# Nanobody Recognition of an Archaeal Lrp/AsnC-Family Regulator

The target was a transcriptional regulator of the Lrp/AsnC family from an archaeon, and the sequence shown may be only one domain of it. Proteins of this family bind DNA and control transcription in bacteria and archaea. The binder was a nanobody, a single antibody domain that meets its target mainly through three variable loops, CDR1, CDR2 and CDR3. Everything said here about structure and binding comes from computation; nothing was measured.

Target sequence: MVDKKSAEIDRSDIEEAMKSYYQDEPVKALIGLKVDTKYTDEIAKAVSLYENIVDVYLVTGDMDLLLKGYFENFKVLKDFLVKEVPKITGVKETKTMQVVTTFKEDGKVIDI

Starting nanobody sequence: EVQLVESGGGLVQAGGSLRLSCVASGIDIEDLPMAWYRQPPGNERDWVATIHKTRALYADSVKGRFTVSRDNAKNTLYLQMNSLEPEDTATYYCWDYPTGIWGQGTLVTVSS

Computed backbone of the complex, before any changes:
Amino acid sequence: MVDKKSAEIDRSDIEEAMKSYYQDEPVKALIGLKVDTKYTDEIAKAVSLYENIVDVYLVTGDMDLLLKGYFENFKVLKDFLVKEVPKITGVKETKTMQVVTTFKEDGKVIDI
Amino acid sequence: EVQLVESGGGLVQAGGSLRLSCVASGIDIEDLPMAWYRQPPGNERDWVATIHKTRALYADSVKGRFTVSRDNAKNTLYLQMNSLEPEDTATYYCWDYPTGIWGQGTLVTVSS
């Protein structure tokens, strides 16, 4: 006989934990931009003016530019994507990957 | 309709200075990324400078000699050009990142 009470997970407890973890914590993110190739250099120059953006790369694959950024919290990251990026003509698509764990960076092993 | 009108070009001797203006209409340039480009005679347009908020980025060839700024009350972008060289001879254009609009240009001629 399976006790359904003991197997239940309170959704509000999970939501509360995720909210606390993400909304108030600093965010490190990798942001892929798909761009109109007519504007690649212009976009790279514009995004390089943001203090939150520490690296900007032209890459191969599905995305054209890859940005690495540090944001005070998730709201600041969201404002960058929703308010600032639209000021730059030629950005077609963004894909954002929040960094959960950094194992090695700049040739330095950090977390194993 | 968005329009950008450059002015302040002219003939100047090497070592001299000029200030270019770009008056915008149909758009408020406050808190928007903007740029200066130049096209030397018989050549393609080259990037000169980009400004957004309080930060600016310059081409290596003009760094330390040119300064981009704006006056929000006049909706005007400026390019202060000091220590001018004959290689700075070009038609100078301002460019609006949000719309991708070019101005008509202003000619700068630097004599030896």
């Amino acid at each position: 006989m399976v006790d359904k009470k003991s197997a239940e997970i309170d959704r509000s407890d999970i939501e509360e934990a995720m909210k606390s973890y993400y909304q108030d914590e600093p965010v490190k993110a990798l942001i892929g931009l798909k761009v109109d190739t007519k504007y690649t250099d212009e976009i790279a120059k514009a995004v390089s003016l943001y203090e939150n953006i520490v690296d900007v790369y032209l890459v191969t694959g599905d995305m054209d530019l890859l940005l690495k950024g540090y944001f005070e919290n998730f709201k600041v990251l969201k404002d960058f994507l929703v308010k600032e990026v639209p000021k730059i003509t030629g950005v077609k698509e963004t894909k954002t990957m929040q960094v959960v764990t950094t194992f090695k960076e700049d040739g330095k092993v950090i977390d194993i | 309709e968005v329009q950008l009108v450059e002015s302040g070009g002219g003939l100047v001797q090497a070592g001299g200075s000029l200030r270019l203006s770009c008056v915008a209409s149909g758009i408020d340039i406050e808190d928007l990324p903007m740029a200066w480009y130049r096209q030397p005679p018989g050549n393609e347009r080259d990037w000169v400078a980009t400004i957004h908020k309080t930060r600016a980025l310059y081409a290596d060839s003009v760094k330390g000699r040119f300064t981009v700024s704006r006056d929000n009350a006049k909706n005007t972008l400026y390019l202060q050009m000091n220590s001018l060289e004959p290689e700075d001879t070009a038609t100078y254009y301002c460019w609006d990142y949000p719309t991708g609009i070019w101005g008509q240009g202003t000619l700068v001629t630097v004599s030896s």

Residues are numbered sequentially along each chain, not by an antibody scheme.

The site on the target combined helical residues (Glu42, Lys45, Ala46, Ser48, Leu49, Glu84, Pro86 and Lys87) with loop residues (Tyr39, Tyr50, Glu51, Ile88 and Thr89). It was a mixed surface, in which greasy patches around Ala46, Leu49 and Ile88 lay among charged lysines and glutamates.

In the starting model, CDR1 of the nanobody lay near target Lys87, with Asp31 forming a salt bridge to it. CDR2 covered target Leu49 and its neighbors. In CDR3, Trp95 packed against target Tyr39, Glu42 and Thr89, while the Tyr97 side chain hydrogen-bonded to the backbone of target Glu42. Two framework residues also took part: Tyr37 hydrogen-bonded to target Glu42, and Trp47 packed on target Lys45.

Each mutant below was compared with the incumbent, the best design found up to that point.

1. The first mutant carried Pro33→Asp in CDR1. Pro33 had rested against target Lys87. If Pro33→Asp is engineered into this binder, the prediction is that the target will find it a much looser partner. The incumbent stayed in place. The model gave no dependable placement for the mutant, so no new contacts could be read. An acid might have been expected to suit Lys87, but target Ala46 and Ile88 are also close by, and a charged side chain is probably a poor match for such nonpolar neighbors.

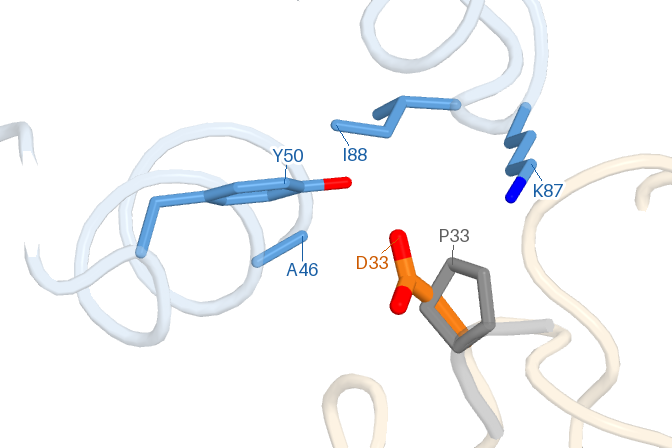
Close-up of Pro33→Asp, laid onto the earlier design's pose, with the old side chain in gray, the new one in orange and target residues Ala46, Tyr50, Lys87 and Ile88 in blue. Throughout, dashed lines are the polar contacts of just the one model drawn; the text counts only contacts that most of the models share.

2. The next mutant carried Pro98→Ser in CDR3. Pro98 had also packed on target Lys87. A quick pass on Pro98→Ser: it seems binding-neutral, by prediction, and the incumbent was kept. Ser98 made only slight contact with target Thr89. Elsewhere, Pro33 lost its packing on Lys87 and Tyr97 lost its hydrogen bond to the backbone of Glu42. The contacts do not explain why these losses carried no predicted cost.

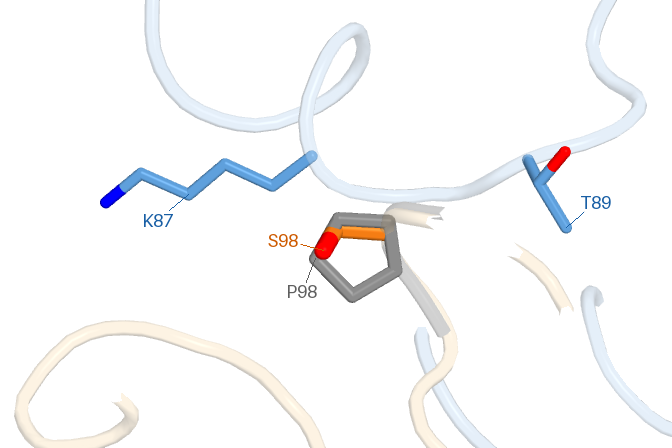
Close-up of Pro98→Ser, with target residues Lys87 and Thr89.

3. This mutant combined Pro33→Ile + Pro98→Lys, changing CDR1 and CDR3 together. Both prolines had packed on target Lys87. For the Pro33→Ile + Pro98→Lys variant, we would expect binding to be much stronger than the incumbent's, and it became the new incumbent. Ile33 now packed on target Ala46, Tyr50 and Ile88. Lys98 packed on Lys87 and formed a backbone-to-backbone hydrogen bond with it. In exchange, Leu32 lost its packing on Lys87, and His52 lost its hydrogen bonds to Tyr50 and Glu84. The nonpolar Ile33 plausibly suited its greasy new neighbors, but the pair was tested together, so the gain cannot be assigned to either mutation.

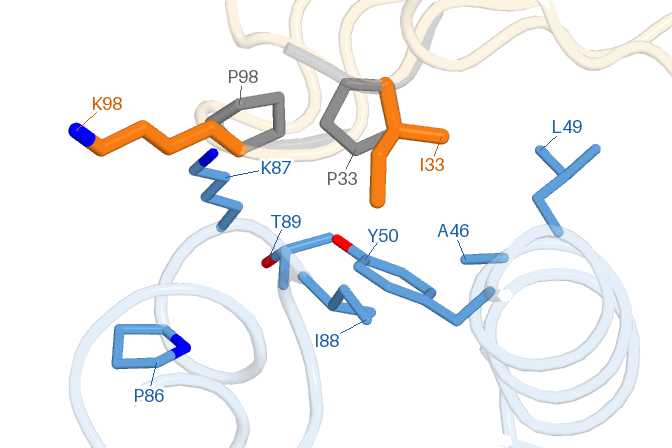
Close-up of Pro33→Ile + Pro98→Lys, with target residues Ala46, Leu49, Tyr50, Pro86, Lys87, Ile88 and Thr89.

4. Asp31→Ile came next, in CDR1. In the incumbent, the backbone of Asp31 hydrogen-bonded to target Lys87, and its acidic side chain lay in the same neighborhood. Taken on its own, Asp31→Ile appears to disfavor binding strongly, as modelled, and the incumbent was retained. No reliable placement emerged, so the new contacts are unknown. One likely factor is the loss of a negative charge near the positively charged Lys87.

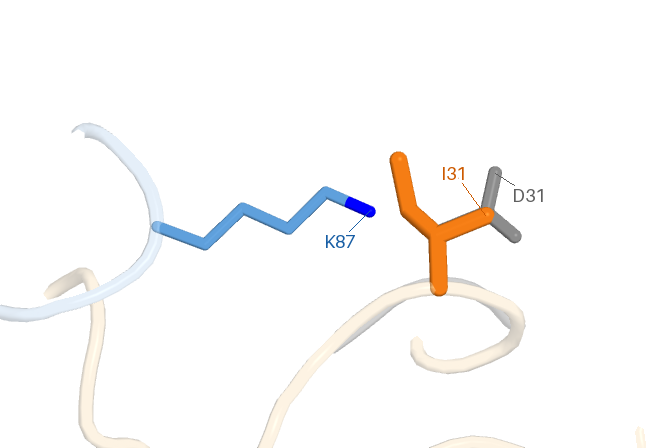
Close-up of Asp31→Ile, laid onto the earlier design's pose, with target residue Lys87.

5. Gly100→Ala altered CDR3 by a single methyl group. Gly100 had only grazed target Thr89. Gly100→Ala against the target: favorable, by prediction, and the mutation was carried forward into a new incumbent. Ala100 packed on both Tyr39 and Thr89. The likely reason is modest: the methyl group added a little nonpolar surface where glycine had no side chain to offer.

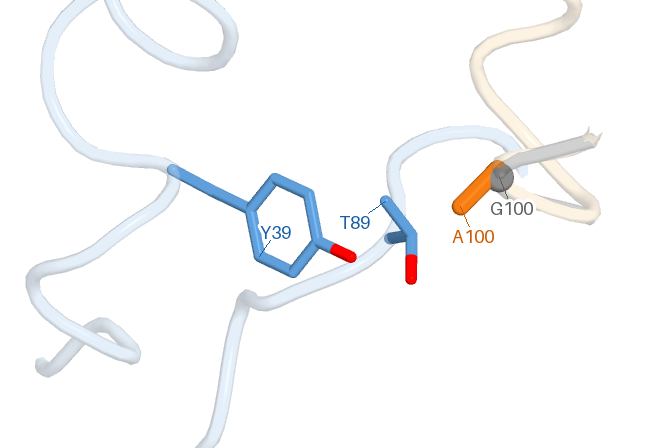
Close-up of Gly100→Ala, with target residues Tyr39 and Thr89.

6. Arg55→Asn + Ala56→Ser changed two neighboring CDR2 residues. The Arg55 side chain had hydrogen-bonded to the backbone of target Leu49 and packed on Leu49 and Glu51, while Ala56 had scarcely met Leu49. Arg55→Asn + Ala56→Ser is predicted to be binding-neutral, and the incumbent stood. Asn55 kept the hydrogen bond to the Leu49 backbone but not the packing, and Ser56 touched Leu49 as lightly as Ala56 had. Tyr97 lost its hydrogen bond to the Glu42 backbone. The retained bond may have helped offset the lost packing, though a paired test cannot show that each mutation is neutral alone.

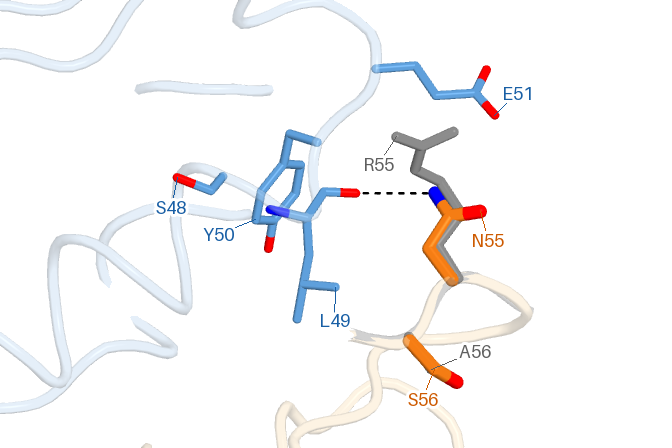
Close-up of Arg55→Asn + Ala56→Ser, with target residues Ser48, Leu49, Tyr50 and Glu51.

7. Tyr97→Leu was made in CDR3. Tyr97 had packed on target Glu42 and Ala46, its side chain had hydrogen-bonded to the Glu42 backbone, and its own backbone had bonded to that of Thr89. If Tyr97→Leu is engineered into this binder, the target is predicted to find it a far looser partner. The incumbent remained. Leu97 packed on Ile88 instead, keeping a backbone hydrogen bond to Thr89. Nearby, Asp31 lost its backbone bond to Lys87, Ile33 its packing on Tyr50 and Trp95 its packing on Thr89, while the Lys98 backbone gained a bond to Thr89. Leucine is nonpolar and not aromatic, so it probably could not replace tyrosine's combination of packing and side-chain hydrogen bonding.

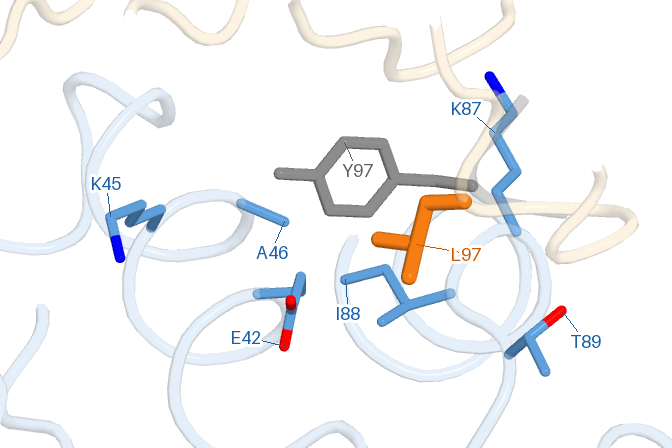
Close-up of Tyr97→Leu, with target residues Glu42, Lys45, Ala46, Lys87, Ile88 and Thr89.

8. Ile51→Met was tried in CDR2, where Ile51 had made only marginal contact with target Leu49. A quick pass on Ile51→Met: it seems binding-neutral in the predictions, leaving the incumbent unchanged. Met51 met Leu49 just as lightly. Both side chains are nonpolar and similar in bulk, which fits the small effect.

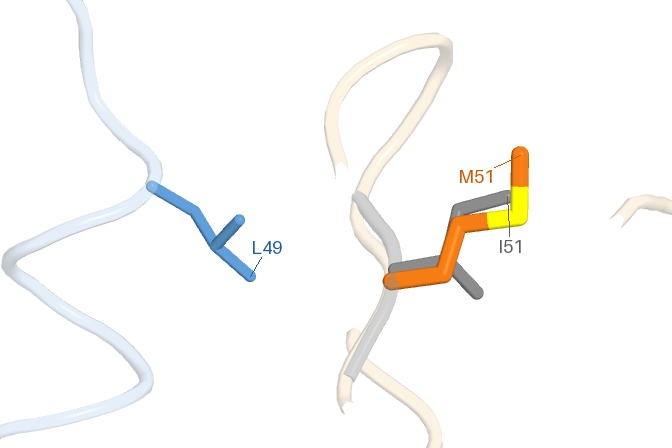
Close-up of Ile51→Met, with target residue Leu49.

9. Tyr97→His returned to the CDR3 tyrosine, with its packing on target Glu42 and Ala46 and its side-chain bond to the Glu42 backbone. For the Tyr97→His variant, we would expect binding to be much weaker than the incumbent's, which was kept. His97 still packed on Glu42 and held backbone hydrogen bonds to Thr89, but it lost the Ala46 packing and the side-chain bond to Glu42. A new salt bridge between Arg55 and target Glu51 did not rescue the prediction. Histidine is aromatic and polar too, but smaller than tyrosine, and may not have filled the same space.

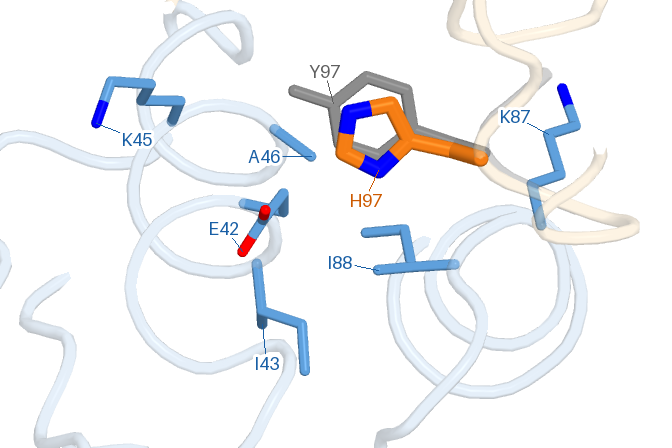
Close-up of Tyr97→His, with target residues Glu42, Ile43, Lys45, Ala46, Lys87 and Ile88.

10. Glu30→Asp shortened an acidic side chain in CDR1 that had no steady contact with the target. Taken on its own, Glu30→Asp appears to be binding-neutral, by prediction, and the incumbent held. Asp30 made no steady contact either. With the charge preserved and the residue away from the interface, little change would be expected.

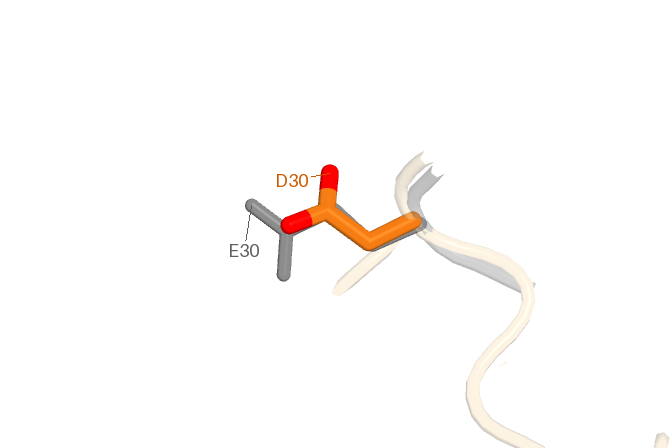
Close-up of Glu30→Asp, with no target residue close enough to be drawn.

11. Tyr97→Thr + Lys98→Asp changed adjacent CDR3 residues. Tyr97 had made its usual contacts with target Glu42, Ala46 and Thr89, while Lys98 had packed on target Lys87 and paired with it backbone to backbone. Tyr97→Thr + Lys98→Asp against the target: strongly unfavorable, as predicted, so neither mutation was kept. The Thr97 side chain hydrogen-bonded to the Lys87 backbone rather than that of Glu42, and Asp98 was left with a backbone bond to Thr89. Threonine is much smaller than tyrosine, which may explain the lost packing, but the share of each mutation is unknown.

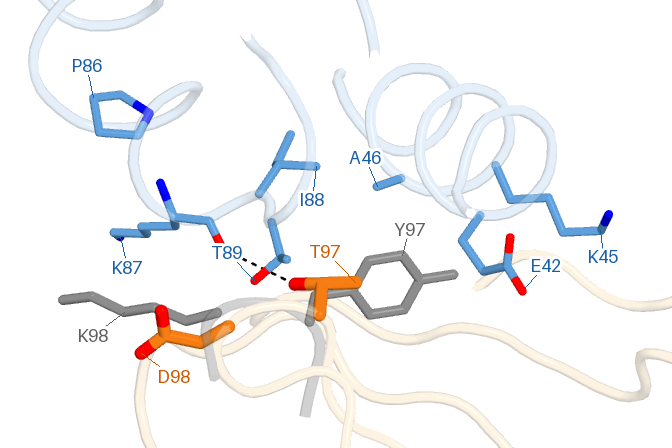
Close-up of Tyr97→Thr + Lys98→Asp, with target residues Glu42, Lys45, Ala46, Pro86, Lys87, Ile88 and Thr89.

12. Thr50→Ile + Tyr97→Ile joined a CDR2 mutation to one in CDR3. Thr50 had packed on target Leu49, and Tyr97 had held its place against Glu42 and Ala46. Thr50→Ile + Tyr97→Ile is predicted to be a large loss for binding, and the incumbent was retained. Ile50 actually broadened its packing to Lys45, Ala46 and Leu49. Ile97 packed on Glu42 and Ile88, but had no side-chain hydrogen bond to the Glu42 backbone. That nonpolar replacement may have contributed, though the pairing leaves the cause unsettled.

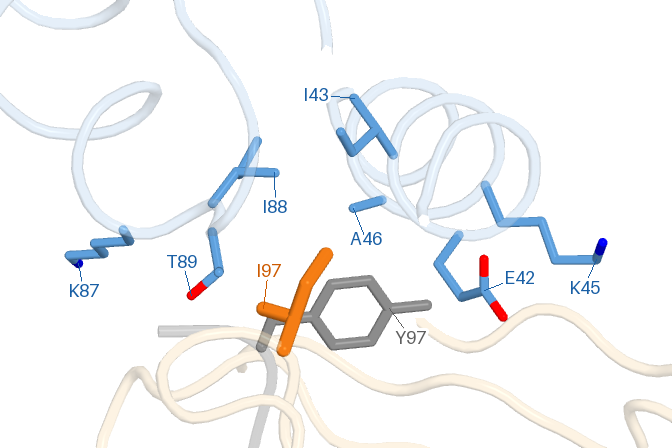
Close-up of Tyr97→Ile, with target residues Glu42, Ile43, Lys45, Ala46, Lys87, Ile88 and Thr89.

13. His52→Arg was made in CDR2. His52 had packed on target Leu49 and Tyr50 and hydrogen-bonded to Glu84. If His52→Arg is engineered into this binder, the target is predicted to find it a tighter partner, and the mutation was carried forward into a new incumbent. Arg52 kept the packing, gained a hydrogen bond to Tyr50 and formed a salt bridge with Glu84. Arg55 lost its hydrogen bond to the Leu49 backbone. Arginine's positive charge probably suited the acidic Glu84.

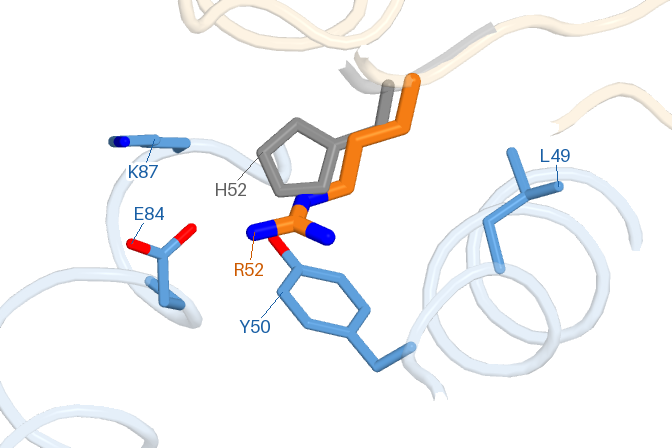
Close-up of His52→Arg, with target residues Leu49, Tyr50, Glu84 and Lys87.

14. Arg52→Thr + Tyr97→Gly altered CDR2 and CDR3 at once. Arg52 had bridged to target Glu84 and engaged Leu49 and Tyr50, and Tyr97 had made its contacts with Glu42, Ala46 and Thr89. A quick pass on Arg52→Thr + Tyr97→Gly: it seems to hurt binding badly, by prediction. The incumbent stayed. The model could not settle on a placement, so no contacts can be compared. The pair removed both a positive charge and a large aromatic side chain, and either loss could have mattered.

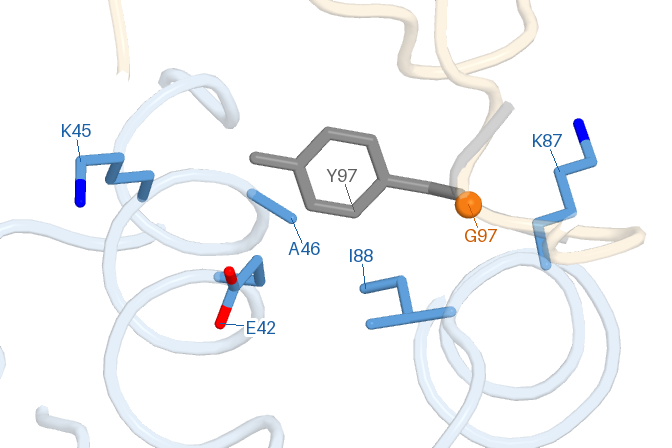
Close-up of Tyr97→Gly, laid onto the earlier design's pose, with target residues Glu42, Lys45, Ala46, Lys87 and Ile88.

15. Tyr97→Leu was tested again, now with Arg52 present. Tyr97 had the same contacts with target Glu42, Ala46 and Thr89 as before. For the Tyr97→Leu variant, we would expect binding to be weaker than the incumbent's, which remained in place; the predicted drop was plain, though not as large as in the earlier background. Leu97 again packed on Ile88 and kept backbone bonds to Thr89. Lys98 lost its backbone pairing with Lys87, and Ala100 its packing on Thr89. As before, leucine probably could not supply tyrosine's mix of aromatic bulk and polarity.

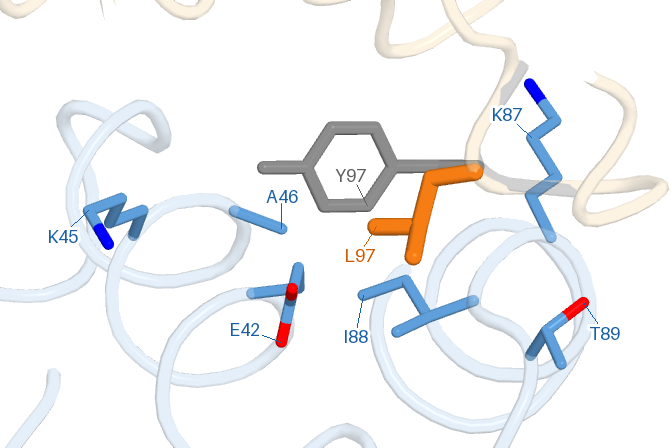
Close-up of Tyr97→Leu in the later background, with target residues Glu42, Lys45, Ala46, Lys87, Ile88 and Thr89.

16. Lys98→Ala trimmed a CDR3 side chain that had packed on target Lys87, beside a backbone-to-backbone hydrogen bond with the same residue. Taken on its own, Lys98→Ala appears to be binding-neutral in the predictions, and Lys98 was kept. Ala98 preserved both the packing and the backbone pairing, and its backbone gained a bond to Thr89. The lysine's positive charge, facing another lysine, probably contributed little.

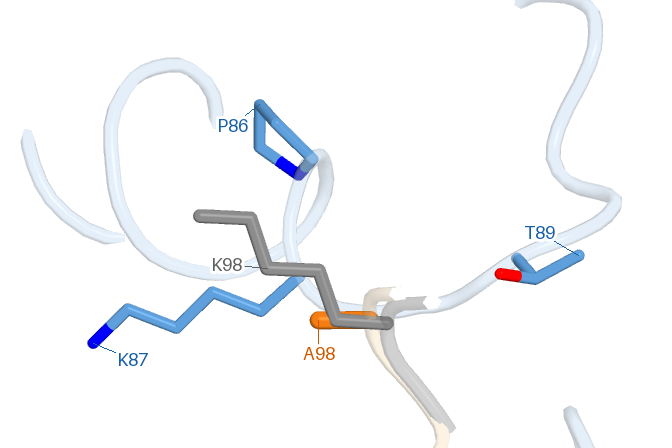
Close-up of Lys98→Ala, with target residues Pro86, Lys87 and Thr89.

17. Asp31→Trp + Ala100→Gln combined changes in CDR1 and CDR3. Asp31 had only skimmed target Lys87 in this incumbent, and Ala100 had packed on Thr89. Asp31→Trp + Ala100→Gln against the target: strongly unfavorable, by prediction, and the incumbent stood. Locally the new contacts looked richer: the Trp31 backbone bonded to Lys87, while Gln100 hydrogen-bonded to Tyr39 and packed on Tyr39 and Thr89. However, Trp95 lost its packing on Tyr39, and Tyr97 its bond to the Glu42 backbone. The larger side chains may have disturbed these neighbors, but the two mutations cannot be separated.

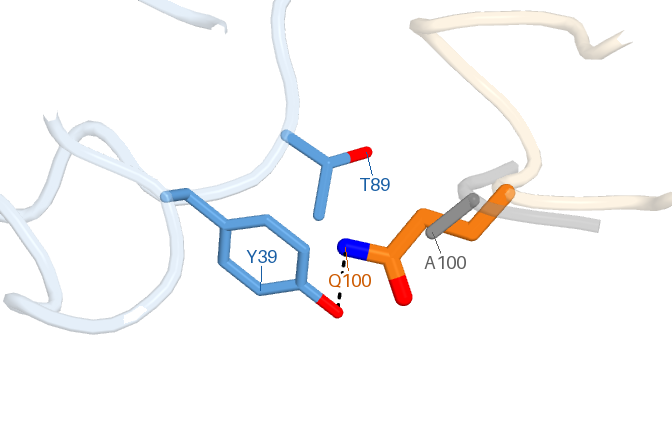
Close-up of Ala100→Gln, with target residues Tyr39 and Thr89.

18. Ile51→Trp placed a large aromatic residue in CDR2, where Ile51 had barely met target Leu49. Ile51→Trp is predicted to be a large loss for binding, and the incumbent was retained. No trustworthy placement was obtained, so the new contacts remain unknown. Tryptophan is much bulkier than isoleucine and may simply not have fitted.

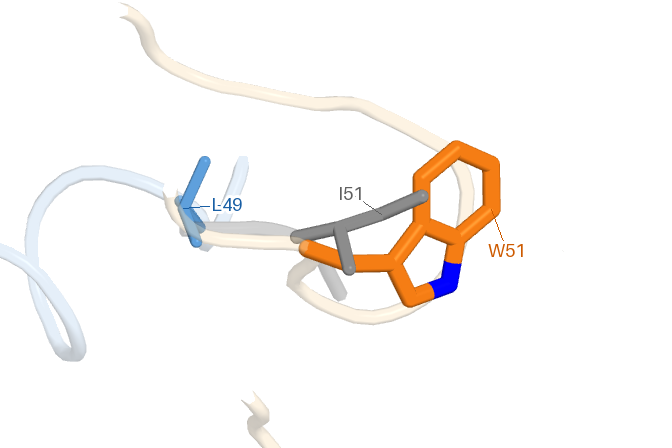
Close-up of Ile51→Trp, laid onto the earlier design's pose, with target residue Leu49.

The best design overall was therefore the starting nanobody with Pro33→Ile, His52→Arg, Pro98→Lys and Gly100→Ala. It was predicted to bind far better than the start, with a confidently modelled interface.

Final nanobody sequence: EVQLVESGGGLVQAGGSLRLSCVASGIDIEDLIMAWYRQPPGNERDWVATIRKTRALYADSVKGRFTVSRDNAKNTLYLQMNSLEPEDTATYYCWDYKTAIWGQGTLVTVSS

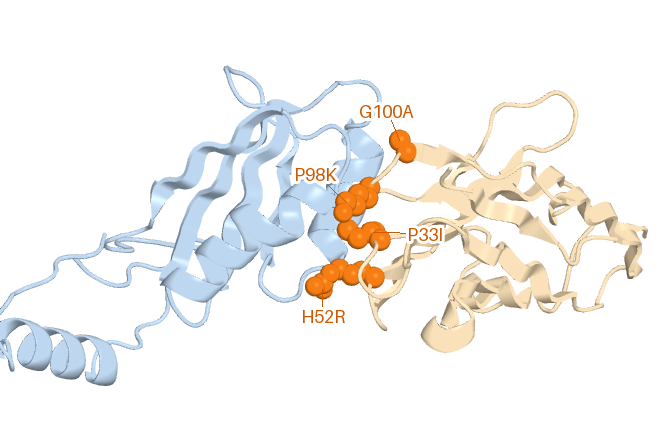
The whole final complex, with the target in pale blue, the binder in pale orange and the side chains that differ from the start as orange spheres.

**What this target wants from a binder**

The predictions favor a nanobody that answers each part of this mixed surface in kind. Tyr97 was the most consistently supported position. Leucine and histidine each failed there alone, and threonine, isoleucine and glycine failed in company with other mutations. The predictions favor keeping tyrosine, whose side chain packs on target Glu42 and Ala46 and can bond to the Glu42 backbone. That bond alone is not the whole story, since two neutral mutants also lost it.

At position 52, a positively charged side chain is favored: arginine reached target Glu84 while still covering Leu49 and Tyr50. At position 33, isoleucine suits the greasy surface of Ala46, Tyr50 and Ile88, although its benefit was seen only alongside Lys98; aspartate there is best avoided. At position 100, a small nonpolar residue such as alanine is favored over glycine, while glutamine remains doubtful because it was tested only with Trp31.

Asp31 is worth keeping near target Lys87. Isoleucine was predicted to be harmful there, and tryptophan fared badly in a pair. Position 51 accepts isoleucine or methionine but not bulky tryptophan. Position 98 looks permissive: serine was neutral in place of proline, and alanine in place of lysine, so a lysine side chain does not seem essential. Aspartate at 98 was never tested apart from Thr97. Glu30→Asp was neutral, as was the joint change at positions 55 and 56, so these places offer some freedom but little predicted gain.

Tyr37, Trp47, Leu57 and Trp95 also line the final modelled interface, but none was mutated, so their importance is inferred from contacts alone. The broader lesson is that adding contacts locally is not enough: several mutants gained a bond or a salt bridge and were still predicted to bind worse when the packing around Tyr97 or Trp95 was disturbed.